# A nanobody against the Massilia head-tail adaptor protein

Target, the head-tail adaptor protein from Massilia: MMNDRITLQRREAGEDRIGQPTQTWVDLAAVWAHVKFQTGAEAIRANAETSVVKASIRIRARQDVDAGMRAKFKTWLFEIKAPPLPDDRDPRFMFLVCEAVK

Starting nanobody, numbered sequentially along its chain: QVQLVESGGGLVQAGGSLRLSCAASGNLYRLKAMGWYRQTPGSQRELVATITVGRRSPAGNTNYVDSVKGRFTISGDNAKNTVYLQMSSLKPEDTAVYYCNLLDFDSGSWDWGAYWGQGTQVTVSS

Modelled complex:
């Protein structure tokens, strides 16, 4: 059951006042989700990855989400690390694999 | 634990072709994203092509950066845990170190891991 609310964001290219290229983040959509943080067993075995908070987010399938986009959840800001993975058990859903930015 | 072995890089003339391979070994879950990234000195690693493979999507859902669409083709052999990048109409700007990436996802626990190969050099001369 999806009880979590997230906001998907994408980058948009732009320019500053002197014409230099910039990148800004814009909200794409707010959606219902199931957010699951990766737990300590993987972090305890870890190497460089123990310093990184990882999560998986299940949402209804959609075609406008790609790697490099972000998901905001409560105070967390997640980077989506791979193209969405279809849910093997129910193709109406997909998984976003995420690392926290902050 | 999980190992990625890249092959197929090298030197080629502009307009030529190369085929990169990446074989994954180890205990892998059924739902995977594999792909190729590339990097030149002084730049960030750039996505080139990805393919997601799973029980319901064995042919894969593919994605390409715009600069390679129509020239590069990613394909997979799920039985061998191997992904290929067929590169054609190569240009000097395709010169880079190409890295294989595997993201391995467990649909039961929702745990995932990401793995990288050591890279293979592709050099396209004019």
């Amino acid at each position: 059951m999806m009880n979590d609310r997230i906001t998907l964001q994408r980058r948009e290219a732009g320019e500053d006042r002197i014409g230099q290229p910039t990148q800004t983040w814009v909200d794409l959509a707010a959606v219902w989700a199931h957010v699951k943080f990766q737990t300590g067993a993987e972090a305890i075995r870890a190497n460089a990855e123990t310093s990184v908070v990882k999560a998986s987010i299940r949402i209804r399938a959609r075609q406008d989400v790609d790697a490099g986009m972000r998901a905001k959840f409560k105070t967390w800001l997640f980077e989506i690390k791979a193209p969405p993975l279809p849910d093997d058990r129910d193709p109406r859903f997909m998984f976003l694999v995420c690392e926290a930015v902050k | 634990q999980v190992q990625l072995v890249e092959s197929g890089g090298g030197l080629v003339q502009a307009g030529g072709s190369l085929r990169l391979s990446c074989a994954a070994s180890g205990n892998l879950y059924r739902l995977k994203a594999m792909g190729w990234y590339r990097q030149t000195p002084g730049s960030q690693r750039e996505l080139v092509a990805t393919i997601t493979v799973g029980r319901r999507s064995p042919a894969g859902n593919t994605n390409y950066v715009d600069s390679v669409k129509g020239r590069f083709t990613i394909s997979g052999d799920n039985a061998k845990n191997t992904v290929y990048l067929q590169m054609s109409s190569l240009k000097p700007e395709d010169t880079a170190v190409y890295y294989c990436n595997l993201l391995d996802f467990d649909s039961g626990s929702w745990d995932w891991g990401a793995y990288w190969g050591q890279g293979t050099q592709v050099t396209v001369s004019s």

All structures and binding effects here are computed rather than measured, and could be mistaken.

## CDR3 and the target's strands

Predicted binding after W110F and D111Y was far weaker. The binder's W110 had lain against target H34, K36, S56, R58 and F95, with a backbone hydrogen bond to S56. Phenylalanine kept only K36, and Y111 merely grazed target Q38. The smaller ring probably covered this broad patch poorly, though tyrosine may have shared the blame.

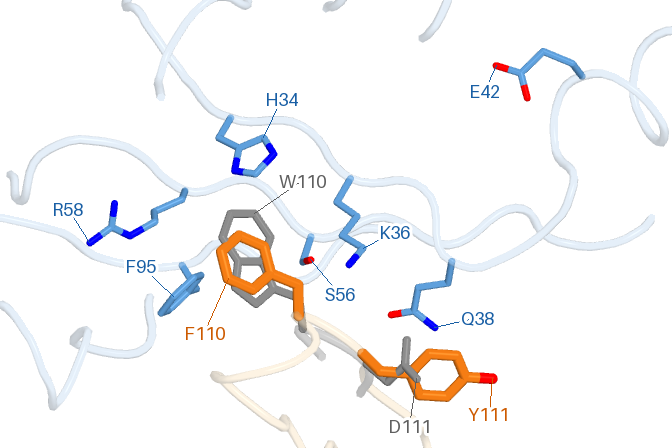
W110F and D111Y near target K36, Q38 and F95, with old side chains gray, new ones orange and target residues blue. Only one of the repeated predictions is pictured each time, with dashes for its possible hydrogen bonds; the text counts only contacts that most of the models share.

With T50L, R56Y, D111T and W112I, the modelled hold on the target loosened greatly, leaving no reliable structure. The binder's W112 had rested against target K54, K81, V97, C98 and E99 and hydrogen-bonded to the A55 backbone. Isoleucine lacks both the flat ring and its NH donor, making it the likeliest culprit.

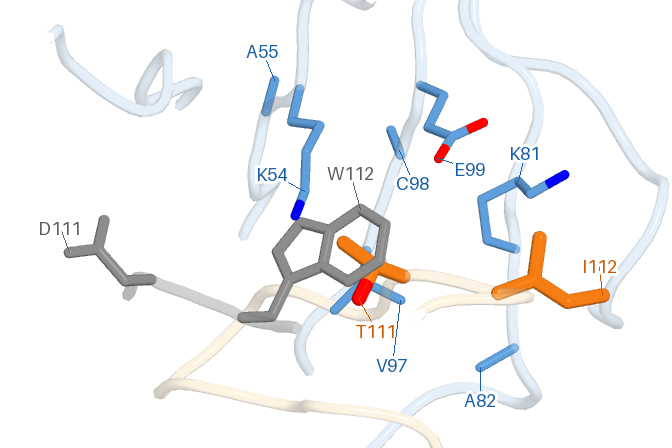
W112I and D111T overlaid on the earlier pose, near target K54, A55 and V97.

With R55Y, R56N and L103G in place, predicted binding fell steeply, and the binder's placement became uncertain. Its R56 had engaged target D88, while L103 had covered target A82 and V97. Glycine may have left a hydrophobic gap, but its effect was inseparable from losing the CDR2 arginines.

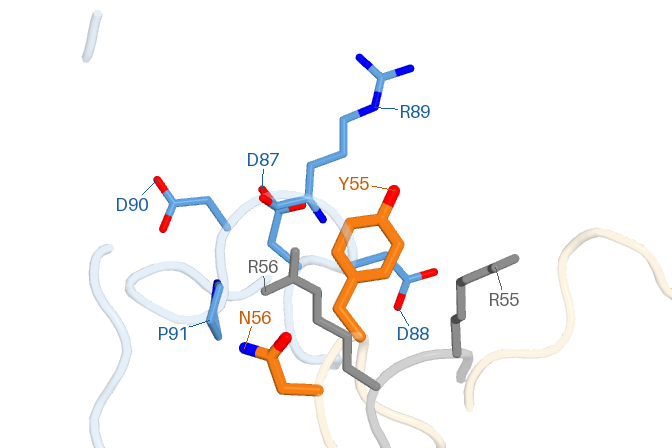
R55Y and R56N overlaid on the earlier pose, beside target D87 to P91.

Given L31Y and W112R, the nanobody was expected to bind far less strongly, again without a dependable pose. Its L31 had touched target L85. Arginine at 112 would bring positive charge toward target K54 and K81, plausibly a poor replacement for an aromatic ring.

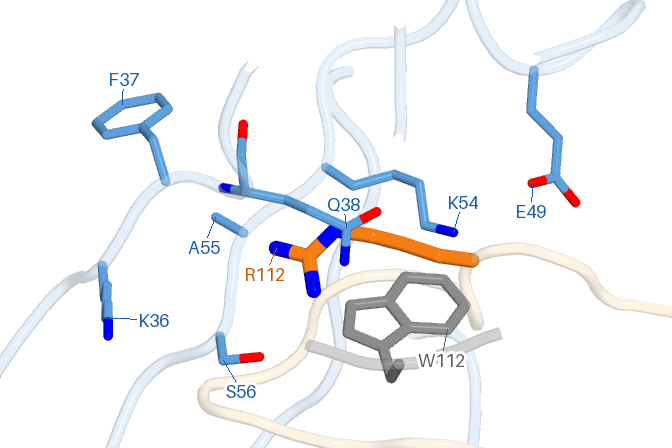
W112R overlaid on the earlier pose, near target K36, Q38 and K54.

## The target's loop from A82 to P91

Computed binding after L103I and G108D was stronger, and this variant became the running best. The binder's I103 preserved leucine's contacts with target A82 and V97, while D108 formed a salt bridge with target R89 where glycine had made no lasting contact. That charge pair was the likelier source of the gain.

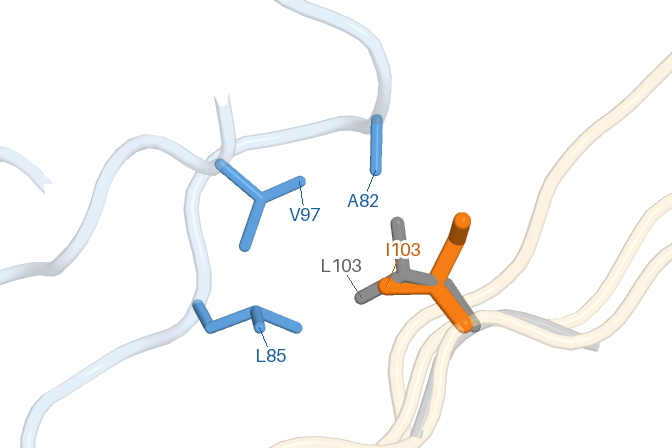
L103I beside target A82, L85 and V97.

With R56W and D111G, the predicted hold was essentially unchanged, and neither substitution was kept. The binder's W56 retained arginine's hydrogen bond to the target D88 backbone and reached R89 and P91 as well. Glycine, like aspartate, only brushed target Q38. Neither original side chain appeared essential.

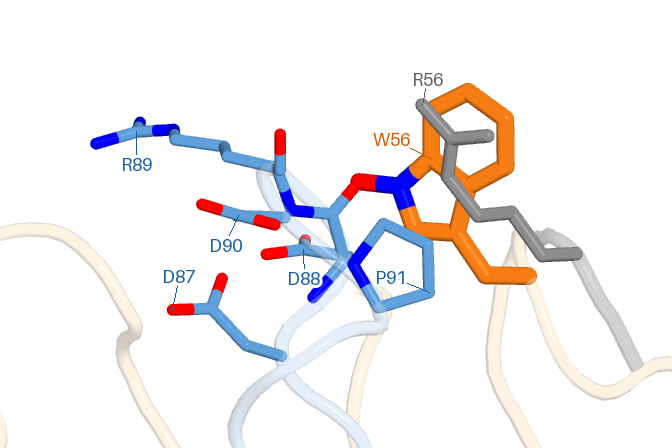
R56W beside target D88, R89 and P91.

With L31Q, T50I, I103S and F105G in place, modelled binding dropped sharply and the binder shifted. Its F105 had covered target L85, F95 and V97, whereas glycine scarcely reached L85, and S103 gave up A82 and V97. New hydrogen bonds from Q31 and S103 to the target backbone apparently could not replace this hydrophobic packing.

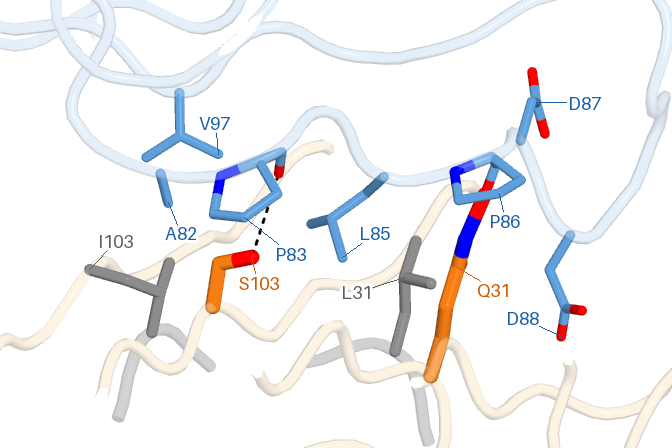
L31Q and I103S near target A82, P83, P86 and D88.

Carrying L31S, R55G, I103V and D111H, the nanobody was expected to bind about as strongly, so the running best stood. Its S31 lost target L85, G55 made no steady contact, and V103 kept A82 but not V97, while H111 settled against Q38. Either these losses mattered little or histidine offset them.

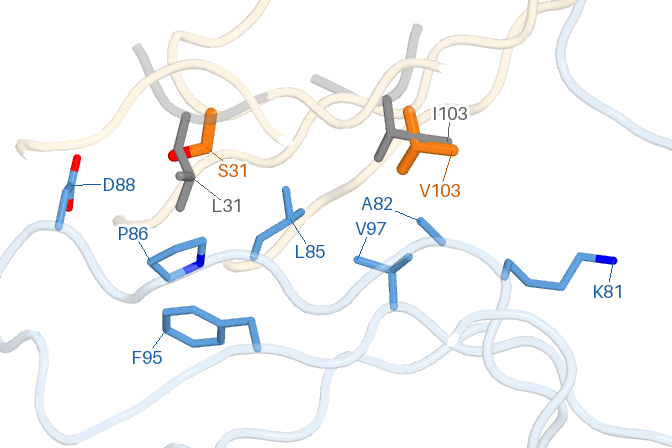
I103V and L31S near target A82, L85 and V97.

## CDR3 residues 105 to 113

Predicted binding after F105G, D111G and G113D was much weaker. None of the new residues held the target steadily, the binder moved, and its I103 left target A82 and V97. Since D111G had been tolerated earlier, suspicion fell on the missing F105 ring, although D113 may have contributed.

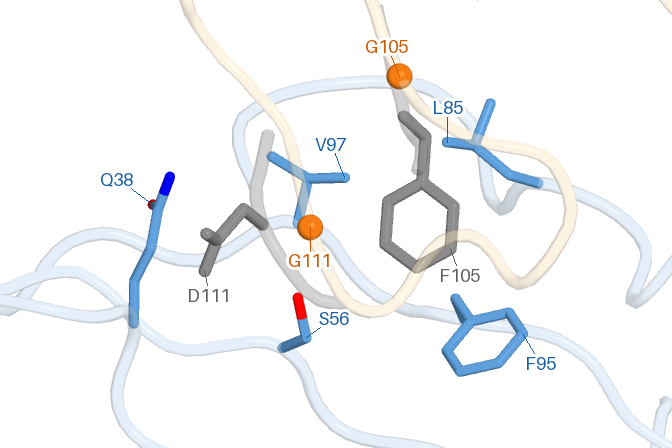
F105G and D111G near target Q38, L85, F95 and V97.

With T52S, W110Q and D111I, the computed hold loosened. The binder's Q110 kept target K36 and F95 and hydrogen-bonded to S56, but lost H34 and R58. Its S52 traded target L85 for a hydrogen bond to the P84 backbone, and I111 met E42. Glutamine seemed only a partial substitute for tryptophan's surface.

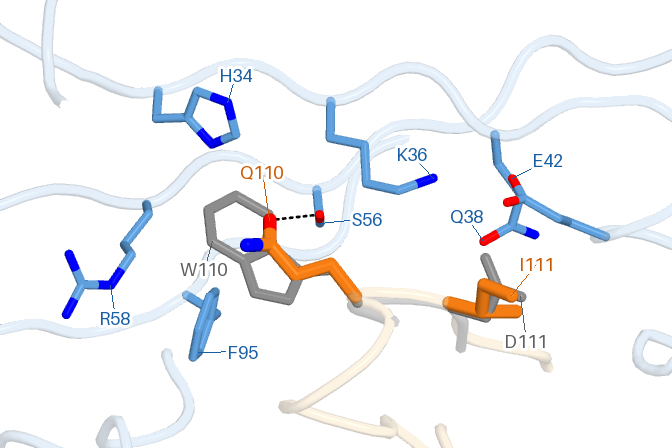
W110Q and D111I near target H34, K36, E42 and S56.

With W110D and W112Y in place, predicted binding fell heavily, and no trustworthy pose emerged. Both binder tryptophans were gone from the target's strands. Aspartate might have suited target K36 and R58 in charge, but it offered little surface, and tyrosine could not be expected to reproduce the indole's bond to A55.

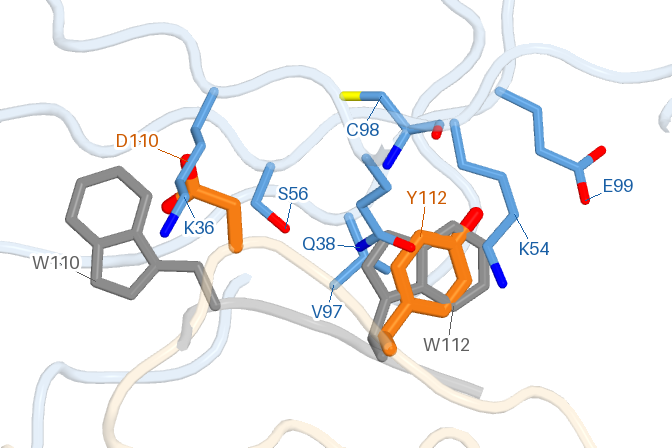
W112Y and W110D overlaid on the earlier pose, near target K36, K54 and V97.

## CDR1 and the edges of the site

With Y29F, A33V, S107D and D111H, the nanobody was expected to bind more strongly, and all four entered the running best. Its V33 rested against target P83 and L85, which alanine had only skimmed, and H111 lay against Q38 and hydrogen-bonded to its backbone. The binder's D107 exchanged serine's hydrogen bond to target D88 for a salt bridge with R89, despite D88's like charge nearby. F29 stayed clear of the target. Several small gains may have added up.

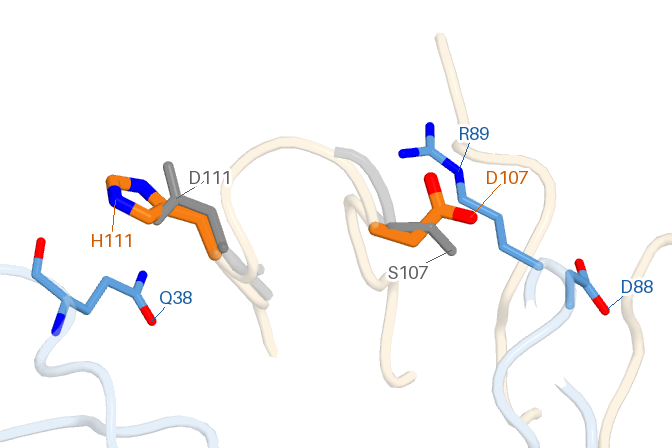
S107D and D111H near target Q38, D88 and R89.

Modelled binding after T52V, P58G and G113K was weaker. The binder's V52 met target P83 more closely than threonine had, while G58 and K113 only grazed P86 and K54, respectively. Its L31 and V33 lost target L85, which K32 took up. These exchanges did not clearly explain the decline, though replacing proline may have made CDR2 too flexible.

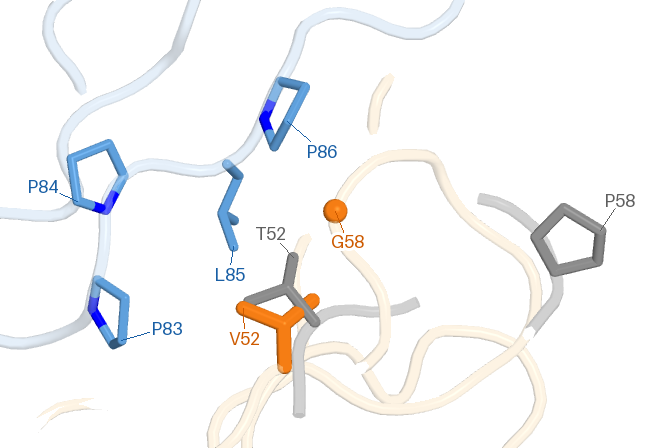
T52V and P58G beside target P83 to P86.

## CDR2 and the aromatic contacts

With T52L, R56K, W110F and W112F, the predicted hold slackened. The binder's F110 lost its packing against target S56 and R58, and F112 lost K81, E99 and the hydrogen bond to A55. Its L52 reached target P86, but K56 lacked arginine's hydrogen bonds to D88. The phenylalanines apparently preserved only part of the tryptophans' fit.

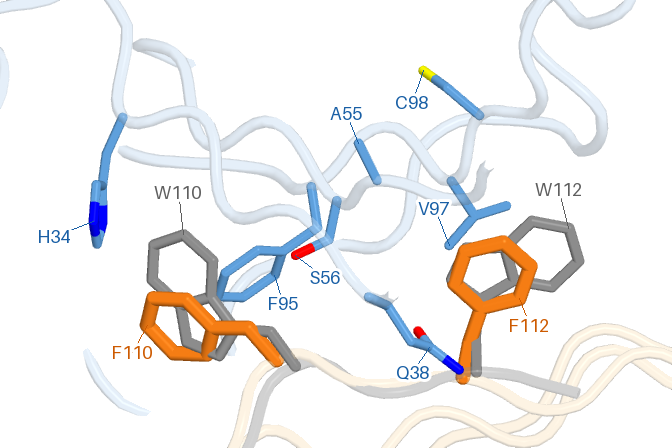
W112F and W110F near target H34, A55, F95 and V97.

With L31F, V33M, G54S and W110P in place, computed binding fell a long way and the pose changed. The binder's P110 lay against target K36, F37 and Q38, abandoning H34, R58, F95 and the S56 hydrogen bond. Proline has no backbone NH and may have distorted the loop. The binder's F31 also lost target L85, while M33 and S54 largely matched their predecessors.

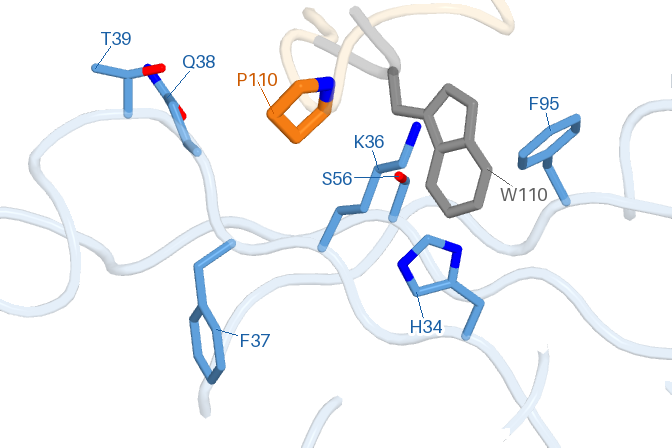
W110P near target K36, F37 and Q38.

## CDR2 and the target's prolines

Given M34L, T52V and G113K, the nanobody was expected to bind more strongly, and this became the running best. Its V52 lay against target P83 and P86, and K32 took over L85 and formed a salt bridge with D88. The binder's L34 made no steady target contact, and K113 still only brushed K54. T52V and G113K had fared worse alongside P58G, suggesting that retaining the binder's P58, adding L34, or both made the difference.

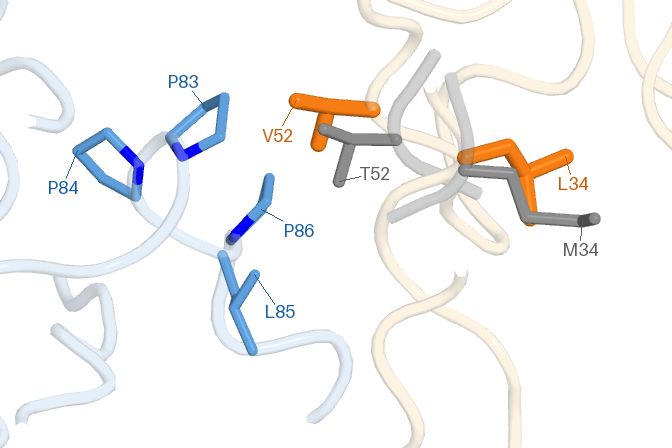
T52V and M34L with target P83 to P86.

Predicted binding after R56G and S57A was about the same, and neither was adopted. The binder's R56 had by then packed only against target P91, and both replacements just skimmed P86. This part of CDR2 seemed to contribute little.

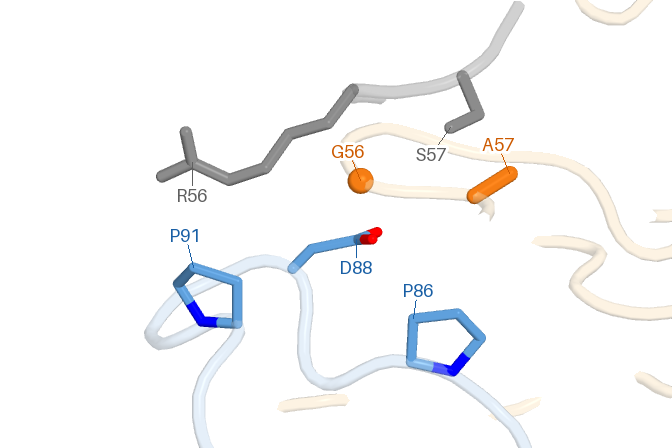
R56G and S57A near target P86, D88 and P91.

## What the target asks of a binder

The best design combined Y29F, A33V, M34L, T52V, L103I, S107D, G108D, D111H and G113K. It had a confidently modelled interface and was predicted to bind far better than the starting nanobody.

Final sequence: QVQLVESGGGLVQAGGSLRLSCAASGNLFRLKVLGWYRQTPGSQRELVATIVVGRRSPAGNTNYVDSVKGRFTISGDNAKNTVYLQMSSLKPEDTAVYYCNLIDFDDDSWHWKAYWGQGTQVTVSS

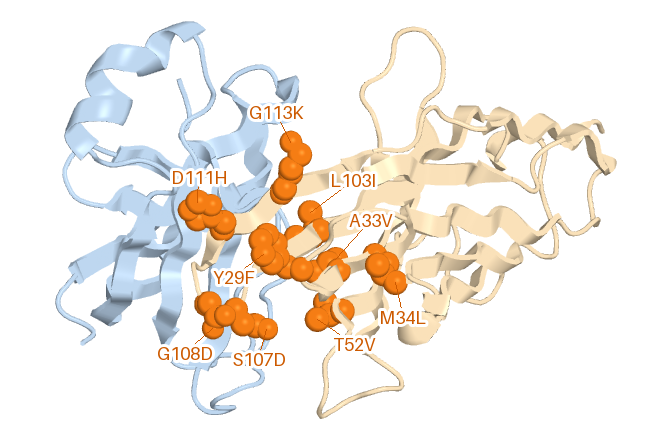
The final complex, with the target pale blue, the binder pale orange and side chains that differ from the start as orange spheres.

The predictions favored large aromatic side chains in CDR3: W110 across target H34, K36, R58 and F95, W112 between K54, K81 and V97, and F105 over L85, F95 and V97. Backbone hydrogen bonds from the tryptophans to target Q38, K54 and S56 accompanied this packing. Every variant that replaced one of these aromatics fared worse, although each also carried other substitutions.

Around that core, the predictions favored aliphatic side chains at binder positions 33, 52 and 103 for target A82, P83 and P86, aspartates at 107 and 108 near R89, and histidine at 111 against Q38. The binder's R30 and K32 supplied positive charge for target D88, while positions 56 and 111 tolerated varied replacements. The changes to avoid were shrinking or charging the aromatics, stripping position 103 of its hydrophobic side chain and, less certainly, replacing the binder's P58 with glycine.